User: The target is a bacterial YCII-related domain-containing protein and the binder is a nanobody, each numbered sequentially along its chain.

Target: MSQRIAYVYFMDDKPQQIAEQIAAHIDYWKTAELSNYEGGPFSDHSGGLILFDAEDLENAQQIVEQDPFQKYQLLHCHRLKVWLPE

Starting binder: EVQLVESGGGLVQTGGSLRLSCTASGSTPNLYLRGWYRQVPGTQYELVAGILPDGRAFYEDSVKGRFTISRDNAKNTLYLQMNSLKPEDTGMYYCAGFGYTALSGSWGQGTQVTVSS

In silico complex, binder last:
Amino acid sequence: MSQRIAYVYFMDDKPQQIAEQIAAHIDYWKTAELSNYEGGPFSDHSGGLILFDAEDLENAQQIVEQDPFQKYQLLHCHRLKVWLPE
Amino acid sequence: EVQLVESGGGLVQTGGSLRLSCTASGSTPNLYLRGWYRQVPGTQYELVAGILPDGRAFYEDSVKGRFTISRDNAKNTLYLQMNSLKPEDTGMYYCAGFGYTALSGSWGQGTQVTVSS
Repeated sequence: MSQRIAYVYFMDDKPQQIAEQIAAHIDYWKTAELSNYEGGPFSDHSGGLILFDAEDLENAQQIVEQDPFQKYQLLHCHRLKVWLPE
Repeated sequence: EVQLVESGGGLVQTGGSLRLSCTASGSTPNLYLRGWYRQVPGTQYELVAGILPDGRAFYEDSVKGRFTISRDNAKNTLYLQMNSLKPEDTGMYYCAGFGYTALSGSWGQGTQVTVSS
């Protein structure tokens, strides 16, 4: 049984460091082979939303912790939630 | 999908100049970054220069002062003016555009820059 995960993140204003990691960030999520993956940036370029299925919140936390944006401390803030769509 | 086509690479002596061009065609996603990256075979991609939607440009330290990134939005073209070239600048240069998601990254095919001593 899997859970629907919502991962919202907002970037620090570190454009050069983001540019150094953004290809790796994209490749990480592309190759993670996550179930029901959807993702997109916010229109103001402030960050993004990623939706996916995971076993539980702990499993989801391990997945997002490997994102280069987290590993290299490029996020201003982020939230990880189990989302219960009606 | 956006397609990126680079041109302007070639062989040049140390101290010389090249101007790279990258023309975008197709649907244009909402991109955070347009930029130039380079790679020597067997190595990771290295950021060379980038430009944000608000026009801020930034450069890898080894090229700062020698390279200039610019764009012509009317022609959907990104440029890299490369002056005072050094042998260490040799590599395959790629134009790229990125958003923040798995489906928002695009690379060109690359254009070879070779700087002889």

Expert: All structures and outcomes here come from computed predictions rather than measurements.

User: What would you expect from changing the binder's leucine 33 to phenylalanine, threonine 101 to leucine and serine 104 to aspartate?

Expert: Expect weaker binding, likely. In the starting design, our reference, Leu33 touches target Ala19, Thr101 lies against target Gly39, Gly40 and Pro41, and Ser104 grazes target Ile26. The mutant cannot be placed reliably, so the cause is unclear.

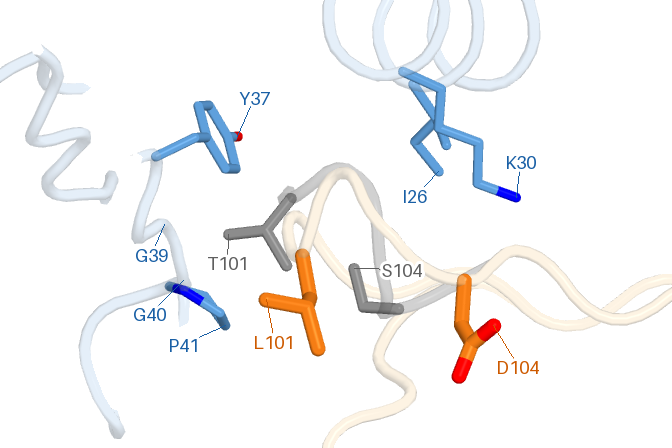
Threonine 101 to leucine and serine 104 to aspartate near target Ile26 and Gly39 to Pro41, with old side chains gray, new ones orange and target residues blue. Throughout, dashed lines are the polar contacts of just the one model drawn; the text counts only contacts that most of the models share.

User: Do tyrosine 32 to asparagine and phenylalanine 98 to valine reduce predicted affinity?

Expert: Yes, they are predicted to reduce it. In the reference, Tyr32 in CDR1 meets target Ile18, and Phe98 in CDR3 covers target Ile22, Ala23 and Ile26. Smaller side chains may leave these nonpolar helix residues exposed, though the mutant's pose is uncertain.

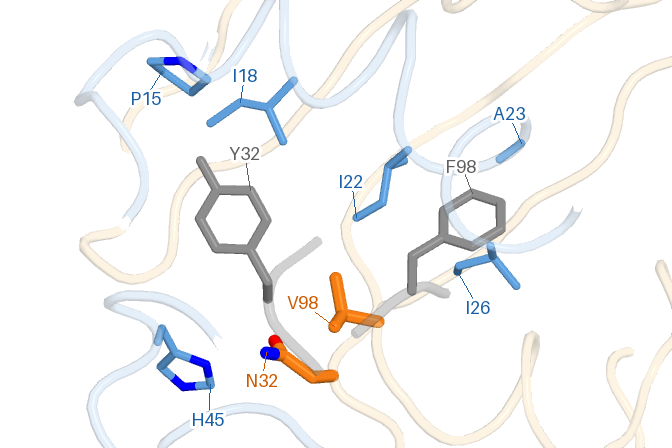
Phenylalanine 98 to valine and tyrosine 32 to asparagine, overlaid on the earlier pose near target Ile18, Ile22 and Ile26.

User: Can you tell me whether phenylalanine 98 to threonine damages the interface?

Expert: Yes, predicted binding suffers. Threonine keeps target Ile22 but misses Ala23 and Ile26, while binder Tyr100 loses contact with target Tyr9, Met11 and His45. The large ring probably both covers the helix and steadies CDR3.

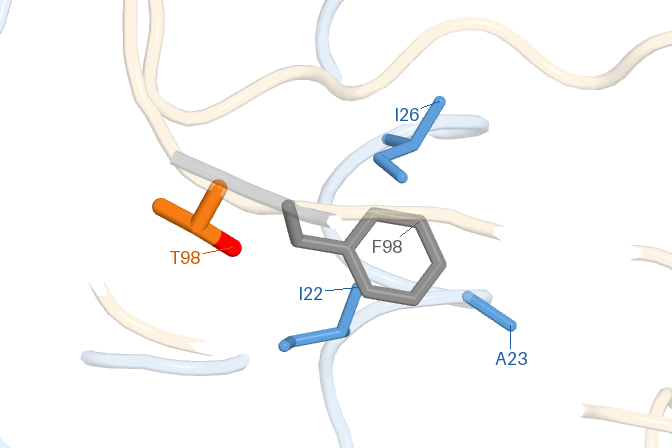
Phenylalanine 98 to threonine beside target Ile22, Ala23 and Ile26.

User: Assess whether leucine 31 to glycine, leucine 33 to lysine and phenylalanine 98 to glutamine are likely to gain or lose affinity.

Expert: They are predicted to lose a great deal, and no dependable pose emerges. Leu31 only brushes target His45, but Leu33 and Phe98 cover nonpolar helix surface, which plausibly suits lysine and glutamine poorly.

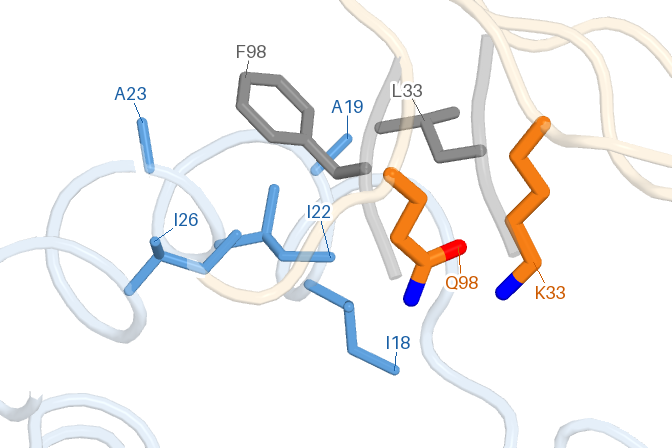
Phenylalanine 98 to glutamine and leucine 33 to lysine, overlaid on the earlier pose near target Ala19, Ile22 and Ile26.

User: What would you expect from asparagine 30 to glutamine with glycine 105 to glutamate?

Expert: Expect weaker binding. Asn30 hydrogen-bonds to target His45 and the Ser43 backbone, whereas the longer glutamine only skims them. Glu105 gains contact with target Ile26 and a salt bridge to Lys30, apparently without compensating.

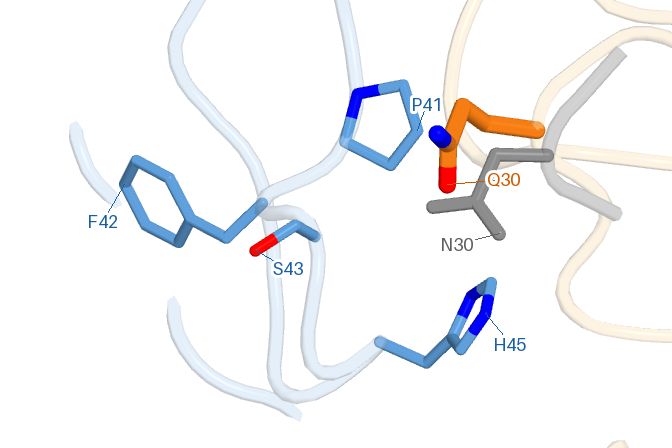
Asparagine 30 to glutamine beside target Ser43 and His45.

User: Do phenylalanine 58 to leucine, glycine 99 to arginine and threonine 101 to serine reduce predicted affinity?

Expert: No, they are predicted to raise it, and this mutant becomes the reference. Leu58 keeps target Pro15 and Gln16 but releases Ala19, and Arg99 reaches target Pro41. Ser101 forms hydrogen bonds with target Tyr9, His25 and Tyr37, while binder Tyr100 gives up its bonds to Tyr9 and His25. Serine may fit closer to the target's Gly39 and Gly40 than branched threonine, but no substitution can be credited alone.

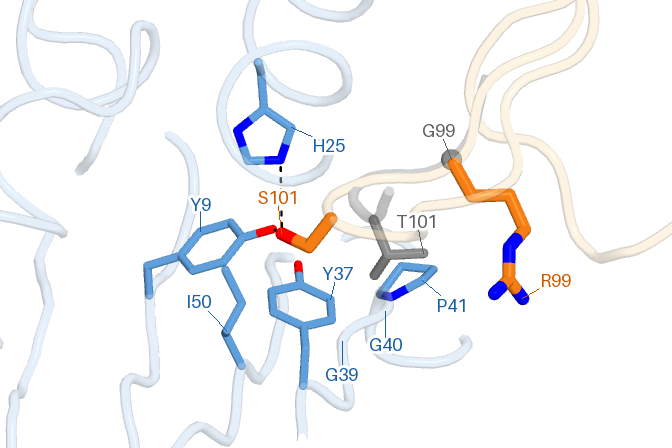
Threonine 101 to serine and glycine 99 to arginine among target Tyr9, His25, Tyr37 and Pro41.

User: Would proline 53 to threonine with leucine 58 to arginine damage the interface?

Expert: Yes, predicted binding suffers badly. In the reference's CDR2, Pro53 rests against target His45 and Leu58 against Pro15 and Gln16. Losing proline's rigidity or adding a charge could disturb this, but the mutant's placement is too uncertain to tell.

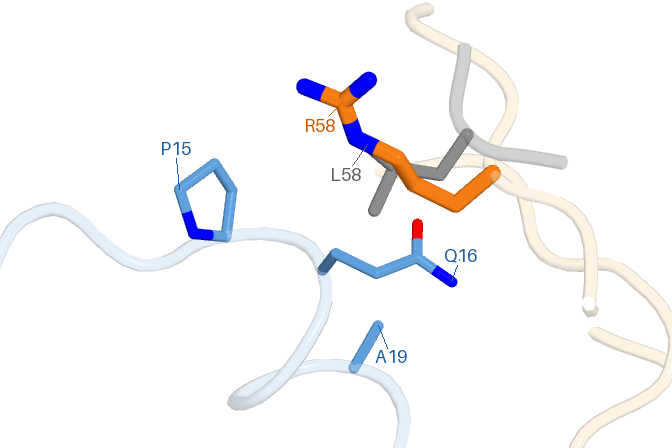
Leucine 58 to arginine near target Pro15, Gln16 and Ala19.

User: Is tyrosine 32 to phenylalanine with alanine 102 to glycine likely to gain or lose affinity?

Expert: It is predicted to lose a lot. Phe32 keeps target Ile18 and Ile22 but loses His45. Gly102 gains a backbone hydrogen bond to target Tyr37, and binder Tyr100 gains bonds too, but Ser101 loses its backbone bonds to target His25 and Tyr37. Either the missing hydroxyl or a looser CDR3 could be responsible.

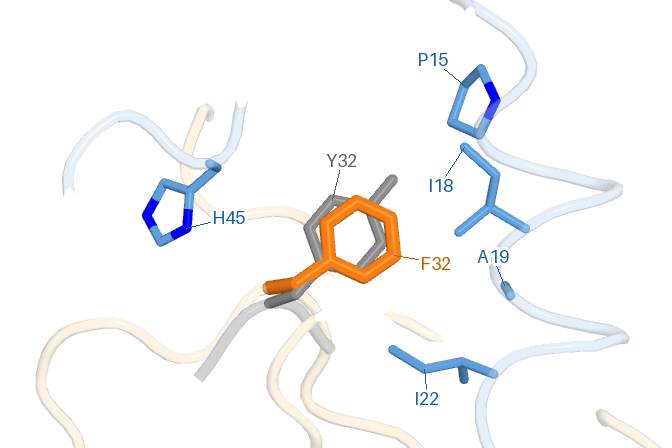
Tyrosine 32 to phenylalanine beside target Ile18, Ile22 and His45.

User: What would you expect from leucine 33 to phenylalanine alone?

Expert: Expect much weaker binding. The ring still touches target Ala19, but binder Tyr32 and Tyr100 lose target Ile22, and binder Pro53 loses target His45. The extra bulk probably pushes neighbouring contacts apart.

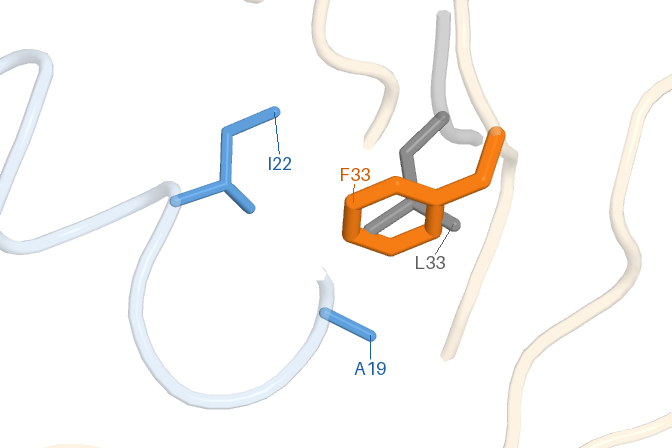
Leucine 33 to phenylalanine beside target Ala19 and Ile22.

User: Does serine 101 to alanine reduce predicted affinity?

Expert: No, the prediction leaves it about the same, and the reference keeps serine. Alanine still sits against target Gly39, Gly40 and Ile50, and its backbone hydrogen-bonds to target Tyr9, His25 and Tyr37. Small size seems to matter more here than the hydroxyl.

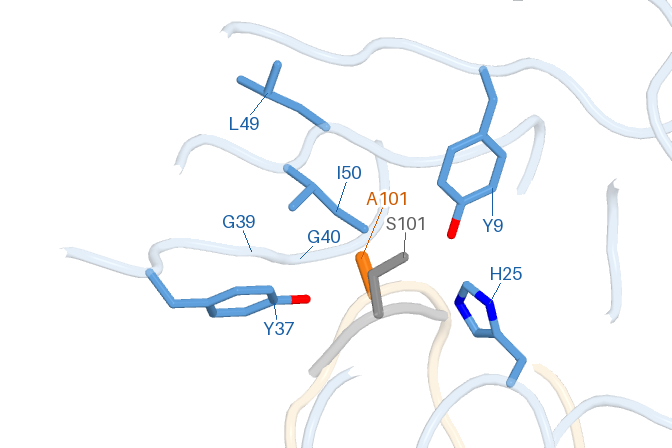
Serine 101 to alanine among target Tyr9, His25, Tyr37, Gly39 and Gly40.

User: Can you tell me whether tyrosine 32 to histidine with leucine 58 to asparagine damages the interface?

Expert: Yes, predicted binding suffers severely, with no trustworthy pose. Tyr32 covers target Ile18, Ile22 and His45, and Leu58 covers Pro15 and Gln16. Smaller or more polar replacements may suit these largely nonpolar contacts poorly.

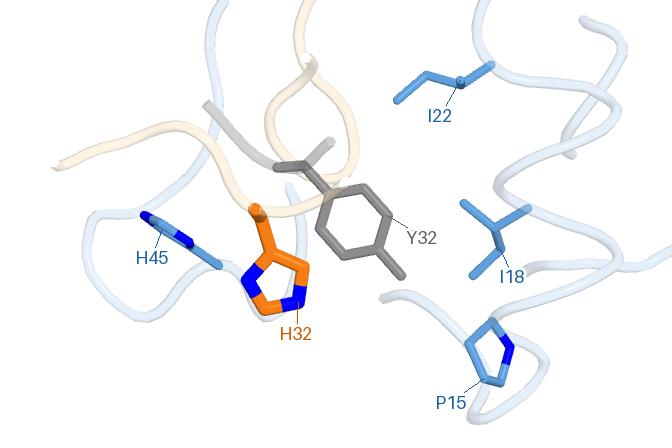
Tyrosine 32 to histidine near target Ile18, Ile22 and His45.

User: Assess whether arginine 99 to glutamate is likely to gain or lose affinity.

Expert: It is predicted to lose affinity. Glutamate keeps target Pro41 and adds a hydrogen bond to His45, while binder Tyr32 loses target Ile22. That lost packing may outweigh the bond, and a negative charge may suit this acidic target less well.

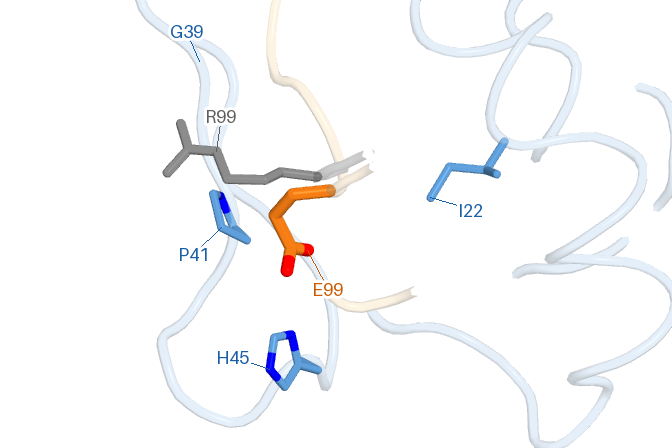
Arginine 99 to glutamate near target Pro41 and His45.

User: What would you expect from proline 29 to serine?

Expert: Expect stronger binding, probably, so this becomes the reference. Pro29 has no stable target contact, whereas Ser29 makes a backbone hydrogen bond to target His45. Replacing proline frees a backbone NH and may let CDR1 adjust. Binder Arg56 also forms a salt bridge with target Asp13, and binder Arg99 bonds to the target's Gly39 backbone, although binder Tyr37 and Leu47 release target Ala19.

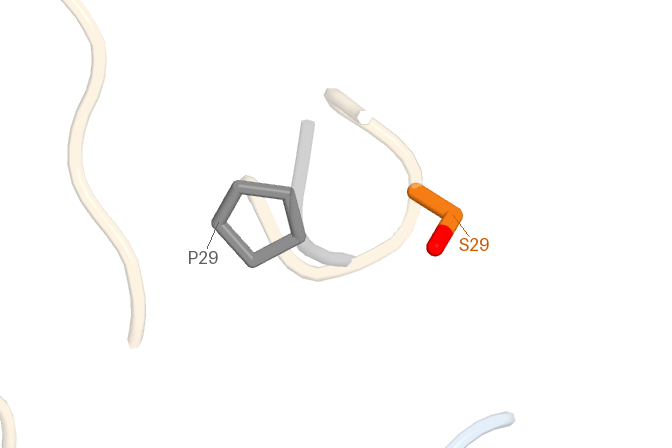
Proline 29 to serine, with the old binder overlaid on the new pose and no target residue close enough to draw.

User: Do leucine 52 to threonine and leucine 103 to isoleucine reduce predicted affinity?

Expert: Yes, the predicted drop is large. Thr52 only grazes target Pro15, which leucine covers, and Ile103 keeps target Tyr37 but loses Trp29. Binder Ser29 and Arg99 also lose their hydrogen bonds. Leucine's reach and shape may matter at either site.

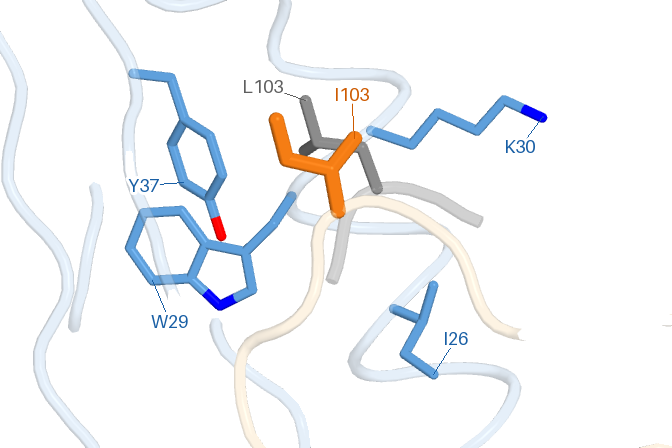
Leucine 103 to isoleucine near target Trp29 and Tyr37.

User: Would serine 29 to asparagine, leucine 33 to phenylalanine and tyrosine 100 to leucine damage the interface?

Expert: Yes, predicted binding suffers greatly. Asn29 keeps the backbone bond to target His45, and Phe33 still meets target Ala19. Leu100 retains target Ile22, Pro41, Gly47 and Phe69 but loses Met11 and His45. Phe33 is a suspect, given its earlier result alone.

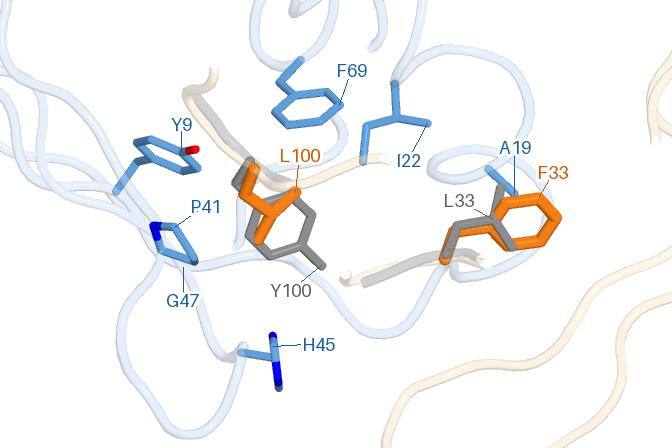
Tyrosine 100 to leucine and leucine 33 to phenylalanine near target Ala19, Ile22, Pro41 and Phe69.

User: Is asparagine 30 to serine with tyrosine 100 to leucine likely to gain or lose affinity?

Expert: It is predicted to gain, and becomes the reference. Position 30 only brushes target Pro41 and His45, before and after. Leu100 gives up target Ile22 and Pro41, keeps Met11, His45, Gly47 and Phe69, and adds backbone hydrogen bonds to Tyr9 and His25. Binder Ser101 trades bonds to those residues for one to the target's Gly40 backbone. Leucine evidently can fit this pocket, though its share of the gain is unknown.

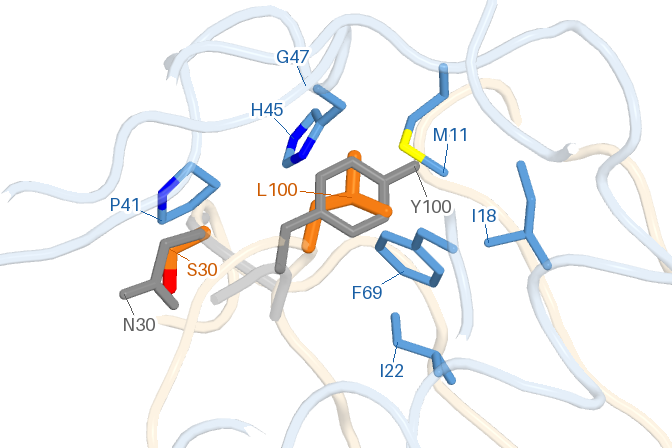
Tyrosine 100 to leucine and asparagine 30 to serine near target Met11, His45, Gly47 and Phe69.

User: What would you expect from leucine 52 to alanine with leucine 103 to glutamate?

Expert: Expect far weaker binding. Ala52 hardly reaches target Pro15, and Glu103 loses leucine's contacts with target Trp29 and Tyr37. Short or charged side chains probably cover these rings poorly.

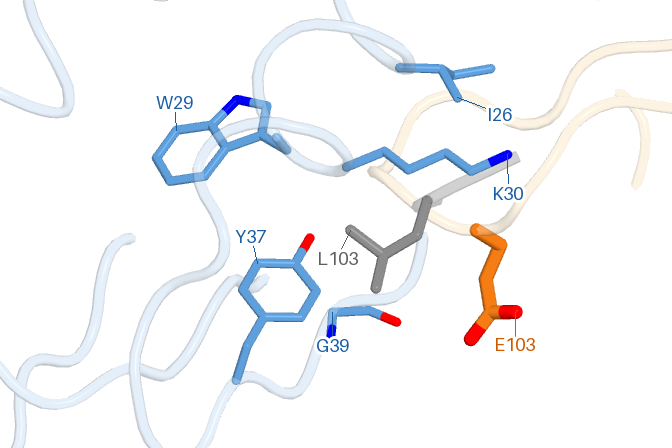
Leucine 103 to glutamate near target Ile26, Trp29 and Tyr37.

User: Do arginine 56 to glycine, tyrosine 59 to threonine and leucine 100 to arginine reduce predicted affinity?

Expert: Yes, the prediction falls sharply and the pose shifts. Gly56 loses the salt bridge to target Asp13, and Thr59 loses a faint contact with target Gln16. Arg100 touches target Met11 and bonds to the Met11 and Asp12 backbone, but abandons Tyr9, His25, His45, Gly47 and Phe69. Its charge probably suits the pocket poorly.

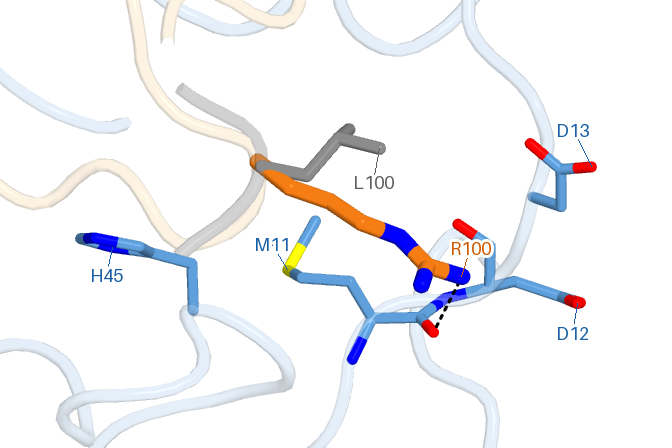
Leucine 100 to arginine near target Met11, Asp12 and His45, with the old binder overlaid on the new pose.

User: Which design is best overall, and what does this target want?

Expert: The current reference, which is predicted to bind far better than the start and has a confidently modelled interface. It carries proline 29 to serine, asparagine 30 to serine, phenylalanine 58 to leucine, glycine 99 to arginine, tyrosine 100 to leucine and threonine 101 to serine.

Final binder: EVQLVESGGGLVQTGGSLRLSCTASGSTSSLYLRGWYRQVPGTQYELVAGILPDGRALYEDSVKGRFTISRDNAKNTLYLQMNSLKPEDTGMYYCAGFRLSALSGSWGQGTQVTVSS

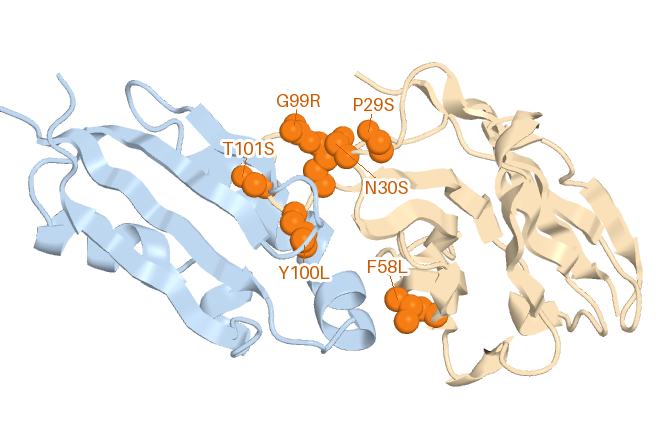
The final complex, with the target pale blue, the binder pale orange and side chains that differ from the start as orange spheres.

The predictions favor nonpolar coverage of the target's helices: binder Phe98 over Ile22, Ala23 and Ile26, Tyr32 over Ile18 and Ile22, Leu33 against Ala19, and Leu52 and Leu58 against Pro15. In CDR3 they favor leucine at 100 beside target Met11 and Phe69, serine or alanine at 101 against the glycine-rich strand, and leucine at 103 against target Trp29 and Tyr37. Around these, they favor binder Ser29 bonding to target His45, Arg56 pairing with target Asp13, and Arg99 beside target Pro41.

Single substitutions argue against phenylalanine at binder position 33, threonine at 98 and glutamate at 99. Combined ones suggest, less firmly, avoiding shorter or charged side chains at the nonpolar contacts, since a new hydrogen bond or salt bridge does not by itself ensure better predicted binding.